Arginine, Acid and Aromatic: A Small Helical Binder on a Lipocalin-Family Protein

Target, a lipocalin-family protein from an uncultured Alistipes species: MKKLLFFAAALFAAVSFSACSDDDNFDAGSIVGTWQYVREVGYEISHGEREDYDETINHQMLYTFNENGSGKLSEYGSDDNTFTWSMSGGNQLTISFTDEIDRARTYTIVKLTSSEMQLFYHIKALDEHGREFEQKFTMYFTR
Starting binder, an 80-residue minibinder: QEADEERVMRQARQILRRYRRFRRSGSRNLPVAAAFYEDFKALYEQMKEVADDDDSEDDLEREVYEALGVLEADIEALLQ

Modelled complex:
């Protein structure tokens, strides 16, 4: 049996961004601060089934991005989990949590204003049995 | 009943997806991990009851069982 491994090349939001606006270049300084994660919309394909979803995050999840490239995830009533972050390519945001439960993930920034941020993620992989696993979703943040 | 099986399997996929979100966030929140553990325990029992007939193996049931093992190890590590 198999834990899901990230073999396949991540499909970055180049596909998502093909429909983007006139200006896709985002300043890293605009990310700095604390963002509340409020909604996730997308789909998963696993075990031969596709599940589409649109879910509200029903508890406080705060992502804090510090200017020095450090950050933390804070959940209401819980200990902080620290991460590092960086931007590349004007619209790619990489977040890497310091524990090794999960590896670094690179998102495409689809929207970033003074009060809203949207991060897109898309990955396709095969499990040990050669079956398709796919995640494609957008995370919505406010401040 | 078959409608019950479909409901339980849908619940399994939904909880597994939320668990994958928890995992990819890098969260080390012990209460949240414990809540997932309890949810998966209850889910695994329901899955076994629904598939009591010759429905032998379900990939979802196996994935839930594996998540229990991972959560047990993670919770143990967090308690150290």
């Amino acid at each position: 049996m198999k834990k899901l491994l990230f073999f396949a090349a991540a499909l970055f939001a180049a596909v998502s961004f093909s429909a983007c606006s006139d200006d896709d270049n985002f300043d890293a300084g605009s990310i700095v601060g604390t963002w509340q994660y409020v909604r996730e919309v997308g789909y998963e394909i696993s075990h031969g089934e596709r599940e589409d979803y649109d879910e509200t995050i029903n508890h406080q999840m705060l992502y804090t991005f510090n200017e020095n490239g450090s950050g933390k995830l804070s959940e209401y009533g819980s200990d902080d989990n620290t991460f590092t972050w960086s931007m590349s390519g004007g619209n790619q945001l990489t977040i890497s949590f310091t524990d090794e439960i999960d590896r670094a993930r690179t998102y495409t920034i689809v929207k970033l204003t003074s009060s809203e941020m949207q991060l897109f993620y898309h990955i396709k992989a095969l499990d040990e049995h050669g079956r398709e696993f796919e995640q494609k979703f957008t995370m919505y943040f406010t401040r | 009943q078959e409608a019950d099986e479909e409901r339980v399997m849908r619940q399994a996929r939904q909880i597994l997806r939320r668990y994958r979100r928890f995992r990819r966030s890098g969260s080390r929140n012990l209460p949240v991990a414990a809540a997932f553990y309890e949810d998966f325990k209850a889910l695994y029992e329901q899955m076994k009851e629904v598939a009591d007939d010759d429905d032998s193996e379900d990939d979802l049931e196996r994935e839930v069982y594996e998540a229990l093992g991972v959560l047990e190890a993670d919770i143990e590590a967090l308690l150290q």

Lipocalins are typically small barrels of β-strands, and many carry small greasy molecules. The face of the target considered here is built mostly from strands and the loops between them. It is rich in acid: Glu40, Glu44, Glu49, Glu51 and Glu55 lie on strands, while Glu75, Asp80, Asp99, Asp102 and Glu128 lie in loops. Among them are nonpolar and aromatic residues such as Phe6, Ile57, Leu73, Tyr76 and Phe97, and a smaller basic patch formed by His47, His129 and Arg131.

The binder has three helices. Helix 1 is crowded with arginine, and helix 3 is rich in acid. The structures described here, and the effects drawn from their interfaces, were computed, not measured in a laboratory. Whether any of these designs truly binds is unknown. For the starting design, the model found no dependable placement on the target, so its contacts cannot be described. Each trial below is compared with the current lead, which at the outset is that starting design.

Trial 1. Proline in place of Arg23, on helix 1, was combined with lysine in place of Glu63, on helix 3. The pair was expected to hurt binding, and the starting design remained the current lead. Neither version had a reliable placement, so contacts cannot explain the result. Proline usually disrupts the middle of a helix, which may have contributed, but the two swaps cannot be separated.

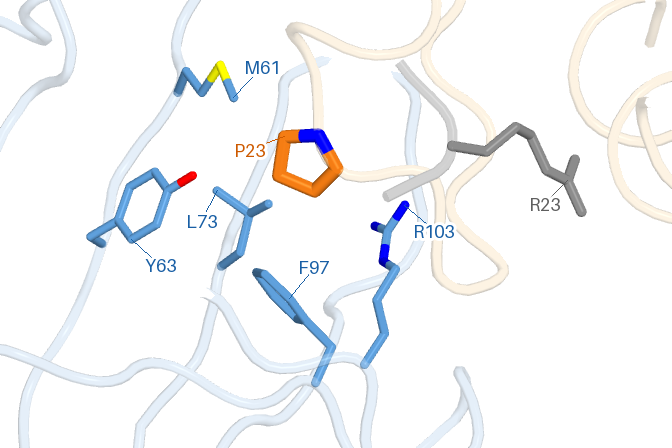
Proline in place of Arg23, with the old side chain gray, the new one orange and the target's Met61, Tyr63, Leu73, Phe97 and Arg103 blue. These views use one predicted model apiece and draw its polar contacts as dashes; a bond that most other predictions lack is treated as absent in the text.

Trial 2. Two helix 1 arginines were changed: glutamine in place of Arg20 and isoleucine in place of Arg28. Predicted affinity decreased, so the current lead was kept. Both swaps removed positive charge from a binder facing an acidic surface, a plausible reason for the loss. With no trustworthy pose before or after, that remains a guess, and neither swap can be singled out.

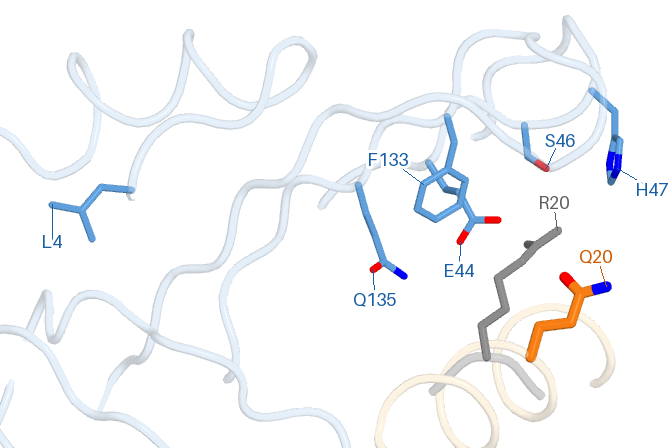
Glutamine in place of Arg20, near the target's Leu4, Glu44, Ser46, His47, Phe133 and Gln135.

Trial 3. Alanine in place of Arg13, on helix 1, was joined by arginine in place of Asn29, in the loop after that helix. The model judged this version less likely to bind, and the lead did not change. The swaps took a positive charge from one place and added one in another, so total charge does not account for the drop. No dependable contacts were available to say more.

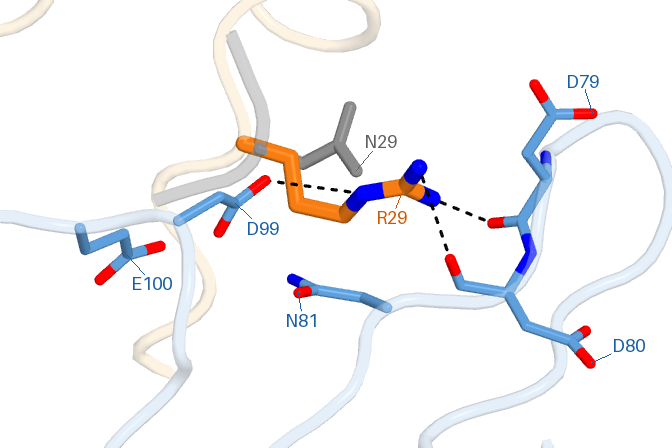
Arginine in place of Asn29, near the target's Asp79, Asp80, Asn81, Asp99 and Glu100.

Trial 4. Lysine in place of Arg20 was tried alone. It was predicted to diminish binding, and the current lead stood. Lysine keeps the positive charge but lacks arginine's broad, flat end group, which can form more hydrogen bonds. That difference may matter here, although the uncertain placement of both versions leaves it untested.

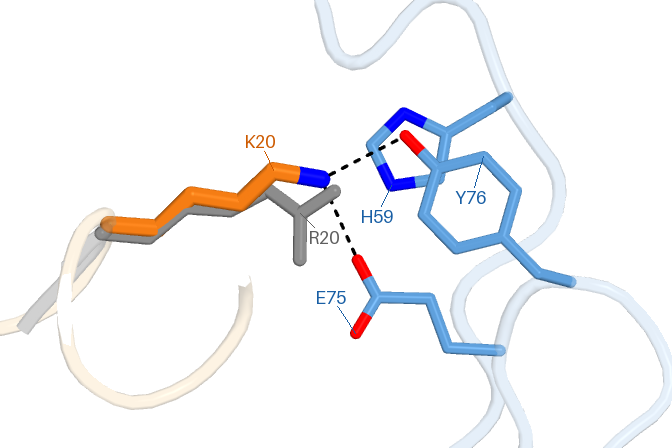
Lysine in place of Arg20, near the target's His59, Glu75 and Tyr76.

Trial 5. Glutamate in place of Arg17, on helix 1, reversed a charge. The swap was expected to hurt, and it was not carried forward. A negative side chain would tend to be repelled by the target's many acids, which fits the direction of the result. Again, neither version had a pose firm enough to show which acids were involved.

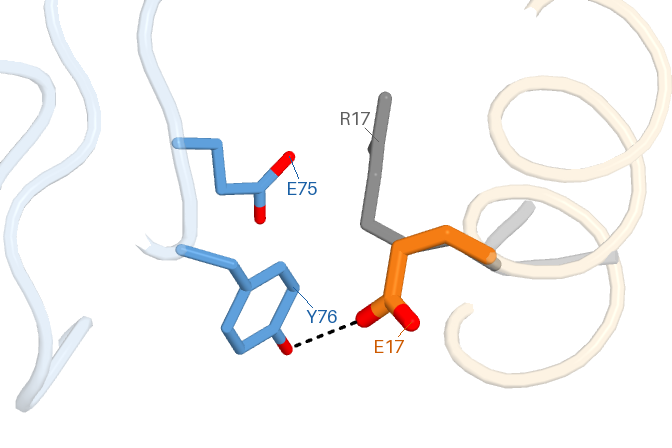
Glutamate in place of Arg17, near the target's Glu75 and Tyr76.

Trial 6. Leucine in place of Gly26, near the end of helix 1, changed a residue with no side chain into a greasy one. Predicted affinity increased by a large margin, and this design became the current lead. Leu26 itself made no steady contact with the target, so the benefit was probably indirect. Leucine favors a helix far more than glycine does, and a firmer helix may have helped present its neighbors.

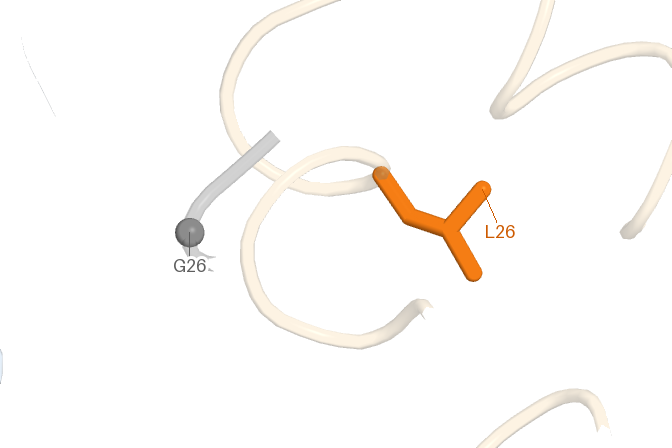
Leucine in place of Gly26, with no target residue close enough to be drawn.

Trial 7. Glutamate in place of Arg21, on helix 1, was paired with alanine in place of Glu63, on helix 3. The model predicted a large loss of binding, and the lead with Leu26 was retained. In that lead, the binder's Arg21 formed salt bridges with the target's Glu40 and Glu55 and packed against Ile57, while Glu63 hydrogen-bonded to His47. The dependable pose disappeared with the swaps. Placing glutamate beside two target glutamates would invite repulsion, but the loss of Glu63 may have contributed too.

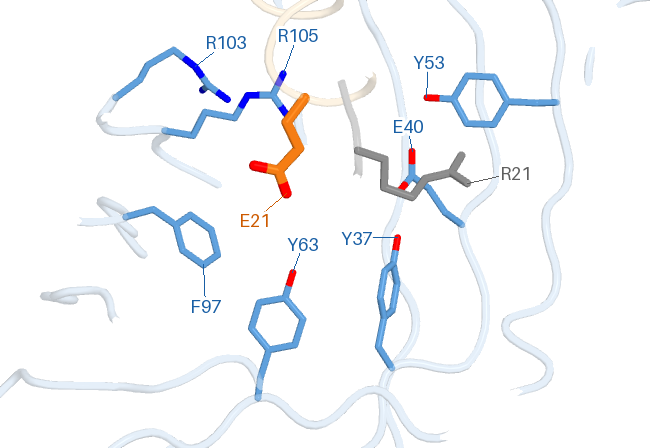
Glutamate in place of Arg21, near the target's Tyr37, Glu40, Tyr53, Tyr63, Phe97, Arg103 and Arg105.

Trial 8. Glutamine in place of Arg23, on helix 1, came with alanine in place of Ser56, on helix 3. Together they were predicted to boost binding, and the pair entered the current lead. Arg23 had packed on the target's Ile101; Gln23 packed on Phe7 instead. Ser56 had made only fleeting contact with His47 and Arg131, whereas Ala56 packed on both. Elsewhere, the binder's Arg17 gained a salt bridge with Glu51, while Arg28 lost one with Asp99. Position 23 faced nonpolar residues, so giving up its charge may have cost little, though the credit cannot be divided.

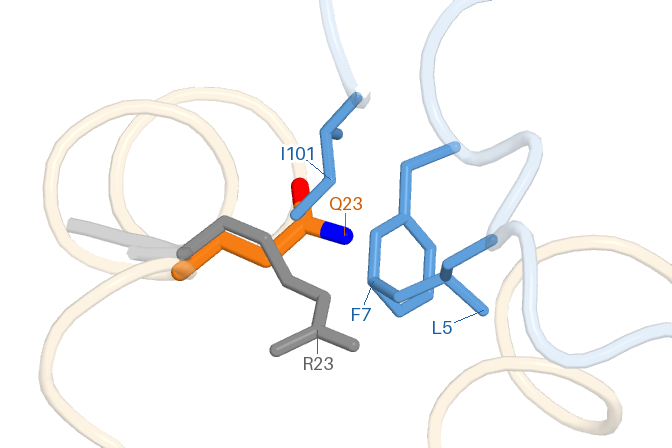
Glutamine in place of Arg23, near the target's Leu5, Phe7 and Ile101.

Trial 9. Glutamine in place of Arg24, on helix 1, was combined with glutamate in place of Asp59, on helix 3. Predicted affinity fell sharply, leaving the lead unchanged. Arg24 had formed salt bridges with the target's Asp99 and Asp102 and packed on Asn81 and Phe97. Asp59 had formed a salt bridge with Arg131. No reliable pose survived. Glutamine cannot replace arginine's charge, while glutamate keeps aspartate's charge on a longer side chain; which swap did more harm was not resolved here.

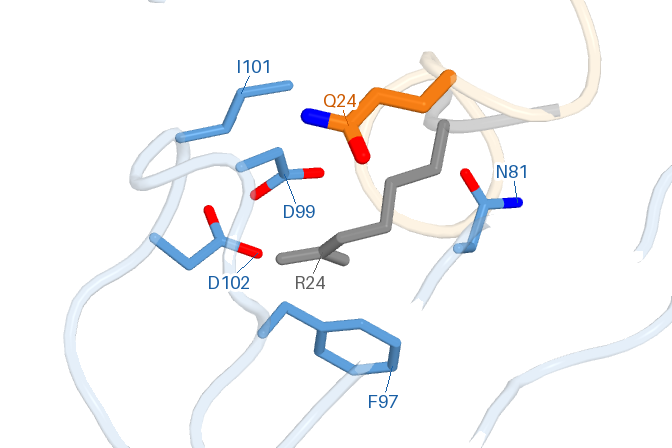
Glutamine in place of Arg24, near the target's Asn81, Phe97, Asp99, Ile101 and Asp102.

Trial 10. Isoleucine in place of Leu60, on helix 3, was a subtle change between side chains of equal size. It was expected to hurt nonetheless, and Leu60 stayed. Both residues packed on the target's His47. The differences appeared nearby, where Arg21 no longer packed on Ile57 and Ala56 no longer packed on Arg131. Isoleucine's different branching may have disturbed the fit around it.

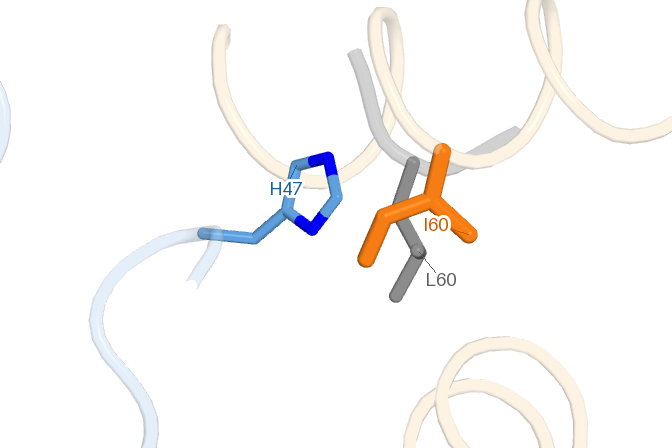
Isoleucine in place of Leu60, near the target's His47.

Trial 11. Glutamine in place of Arg24 was tested by itself. This version was less likely to bind, by the model, and the current lead held. Arg24's salt bridges with Asp99 and Asp102 were gone, and Gln24 made only glancing contact with Asn81, Phe97, Asp99 and Glu100. Loss of the positive charge is the likely reason, since the surrounding acids have nothing equivalent to pair with in glutamine.

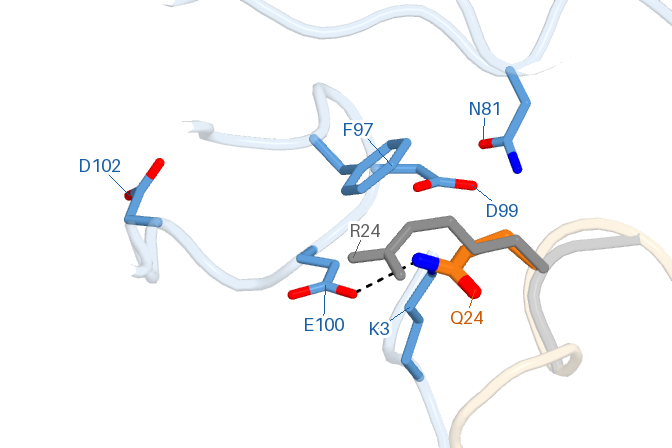
Glutamine in place of Arg24, near the target's Lys3, Asn81, Phe97, Asp99, Glu100 and Asp102.

Trial 12. Two helix 1 residues changed together: tyrosine in place of Phe22 and lysine in place of Arg28. The pair was expected to help, and both swaps joined the current lead. Tyr22 still packed on the target's His59 and Met61, but no longer on Glu75. Lys28 kept all of Arg28's contacts: packing on Ser78 and Asp80, a salt bridge with Asp80 and a hydrogen bond to Asn81. These contacts do not explain the gain. They do suggest that lysine's charge is enough at position 28.

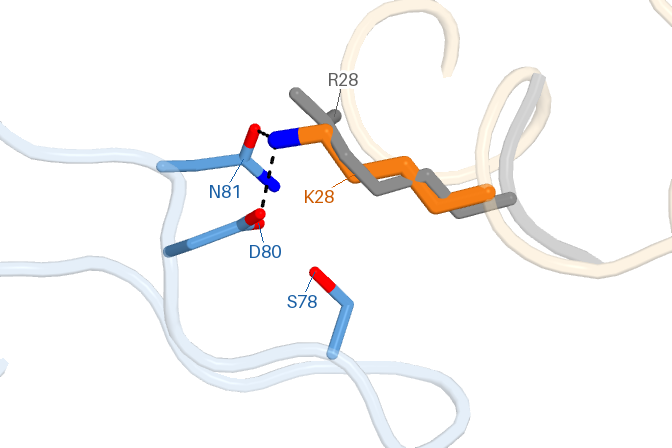
Lysine in place of Arg28, near the target's Ser78, Asp80 and Asn81.

Trial 13. Valine in place of Asn29, in the loop after helix 1, exchanged a polar side chain for a greasy one. Binding was predicted to weaken greatly, and the lead kept its asparagine. Asn29's side chain had hydrogen-bonded to the backbone of the target's Tyr76 and packed on that residue; Val29 only grazed Tyr76 and Ser78. The binder's pose also shifted, and Arg21, Arg24 and Ser25 each lost a packing contact. Valine's side chain cannot form hydrogen bonds, which probably cost the loop its hold.

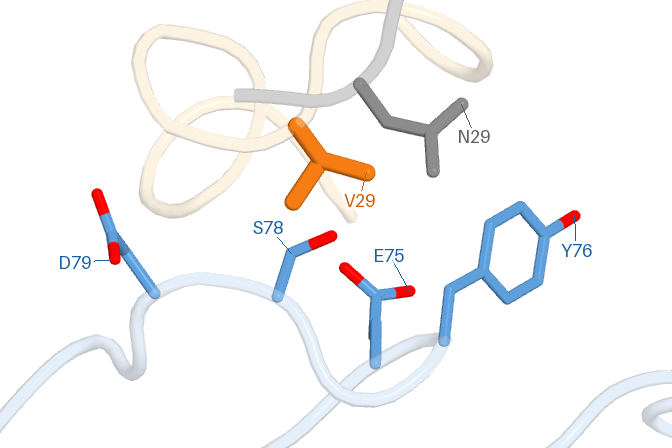
Valine in place of Asn29, near the target's Glu75, Tyr76, Ser78 and Asp79.

Trial 14. Glutamine in place of Arg24 was tried once more, now on the lead carrying Tyr22 and Lys28. The model predicted a steep drop in affinity, and arginine was kept. Its salt bridges with Asp99 and Asp102 vanished, as did its packing on Leu73, Asn81 and Phe97. Gln24 packed on Glu100 instead. Lys28 gained a hydrogen bond to the backbone of Asp80, but this did not make up the difference. The missing positive charge is again the simplest explanation.

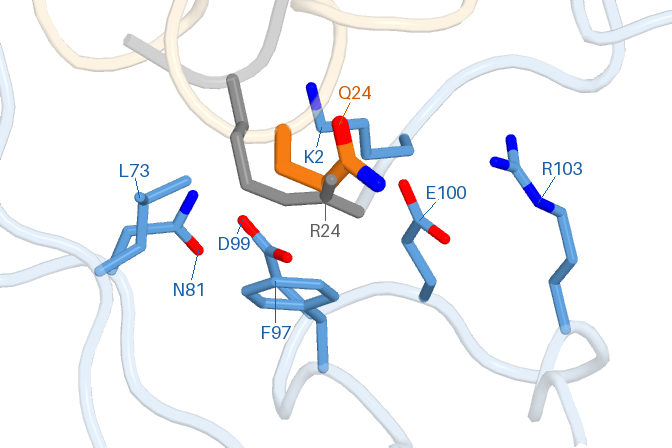
Glutamine in place of Arg24, near the target's Lys2, Leu73, Asn81, Phe97, Asp99, Glu100 and Arg103.

Trial 15. Tryptophan in place of Tyr19 and phenylalanine in place of Arg24, both on helix 1, added aromatic bulk. Together they were expected to hurt badly, and neither was retained. Position 19 had no steady target contact before or after. Phe24 lost the salt bridges with Asp99 and Asp102; it packed on Arg103, and its backbone hydrogen-bonded to Asn81. An uncharged ring cannot pair with those acids, which may explain much of the loss, although the tryptophan's share is unknown.

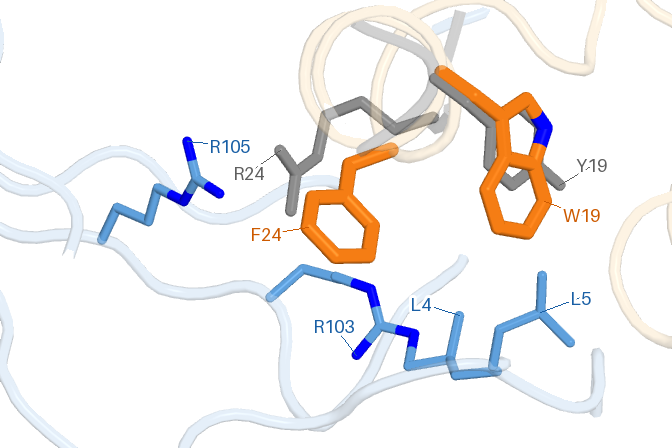
Phenylalanine in place of Arg24 and tryptophan in place of Tyr19, near the target's Leu4, Leu5, Arg103 and Arg105.

Trial 16. Leucine in place of Arg21 tested this helix 1 position alone. It was predicted to diminish binding severely, and the current lead was unchanged. Arg21 had held salt bridges with the target's Glu40 and Glu55 while packing on Ile57. With leucine, no dependable pose remained. Leucine could offer a greasy surface to Ile57 but no charge to the two glutamates, which is probably why it was a poor substitute.

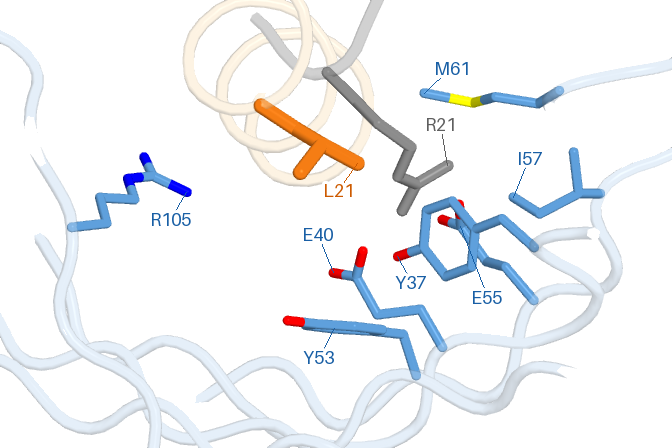
Leucine in place of Arg21, near the target's Tyr37, Glu40, Tyr53, Glu55, Ile57, Met61 and Arg105.

Trial 17. Tryptophan in place of Asp59, on helix 3, replaced a small acid with a large aromatic. Predicted affinity decreased markedly, so Asp59 stayed in the lead. It had formed a salt bridge with the target's Arg131 and a hydrogen bond to His129. Trp59 packed on Ser46 and His47 instead, and Ala56 lost its packing on His47 and Arg131. Arg13 gained a salt bridge with Glu49, yet the overall prediction was still much poorer. Losing the negative charge opposite Arg131 is a likely cause.

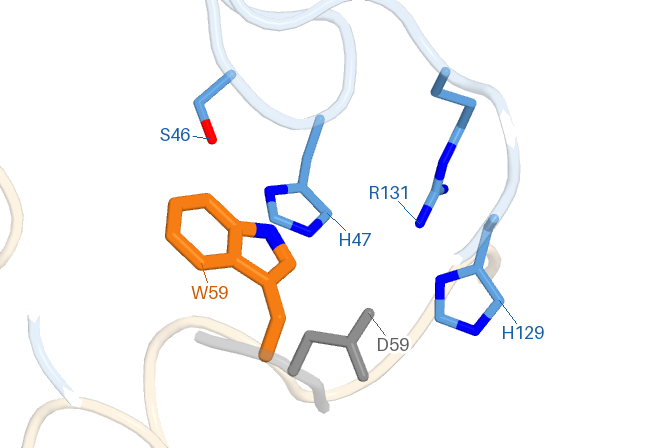
Tryptophan in place of Asp59, near the target's Ser46, His47, His129 and Arg131.

Trial 18. Aspartate in place of Glu63, on helix 3, kept the charge but shortened the side chain. The swap was expected to help, and it became part of the current lead. Glu63 had hydrogen-bonded to the target's His47; Asp63 hydrogen-bonded to both His47 and His129 and packed on Phe6 and His129. On the other side of the ledger, Asp63 and Glu66 now sat near the target's Glu128, an unfavorable pairing of like charges, and Ala56 lost its packing on Arg131. The shorter acid probably suited the two histidines better.

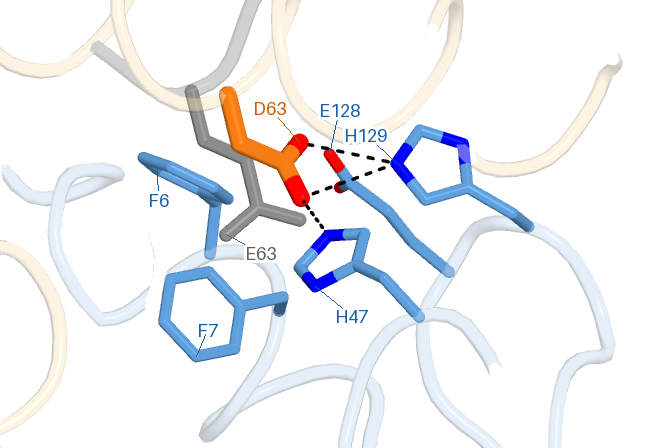
Aspartate in place of Glu63, near the target's Phe6, Phe7, His47, Glu128 and His129.

The design from trial 18 was the overall best, with a far stronger prediction than the starting design and a confident modelled interface. It carries Tyr22, Gln23, Leu26, Lys28, Ala56 and Asp63.

Final binder: QEADEERVMRQARQILRRYRRYQRSLSKNLPVAAAFYEDFKALYEQMKEVADDDDAEDDLERDVYEALGVLEADIEALLQ

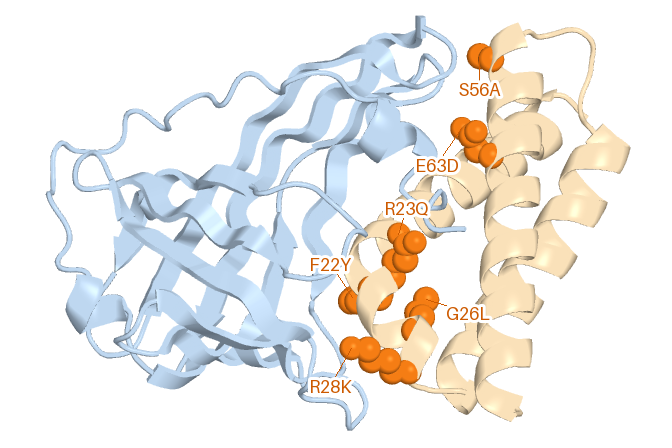
The whole final complex, with the target pale blue, the binder pale orange and the side chains that differ from the start shown as orange spheres.

What this target wants, according to the predictions, is a positively charged helix 1 set against its acids. Position 21 favors arginine, which reaches Glu40 and Glu55; leucine alone was predicted to be far worse. Position 24 also favors arginine, for Asp99 and Asp102, and glutamine alone failed to replace it on two successive leads. In the final model, Arg17 pairs with Glu51 and Glu55, Arg18 with Glu55, and Arg20 with Glu44. The swaps at 17 and 20 were also unfavorable, but they were tried before a reliable pose existed. Position 28 seems to need a positive charge more than arginine itself, since lysine kept the same contacts.

The loop and helix 3 ask for different chemistry. Position 29 favors a polar side chain such as asparagine, which can hydrogen-bond to the backbone of Tyr76. Near the basic patch, short acids are favored: Asp59 for Arg131, and Asp63 for His47 and His129. Whether glutamate would serve at position 59 is unsettled, because it was tried only alongside the loss of Arg24. Leucine is preferred to isoleucine at position 60, where it packs on His47.

Position 26 shows that a residue can matter without touching the target, as leucine there probably steadies the helix. The benefits of Gln23 with Ala56, and of Tyr22 with Lys28, belong to pairs and cannot be assigned to single residues. The predictions advise against removing positive charge at positions 21 and 24, putting a bulky aromatic at 59, or giving up the polar side chain at 29. Acids near Glu128 deserve caution, since the best design still places Asp63 and Glu66 close to it.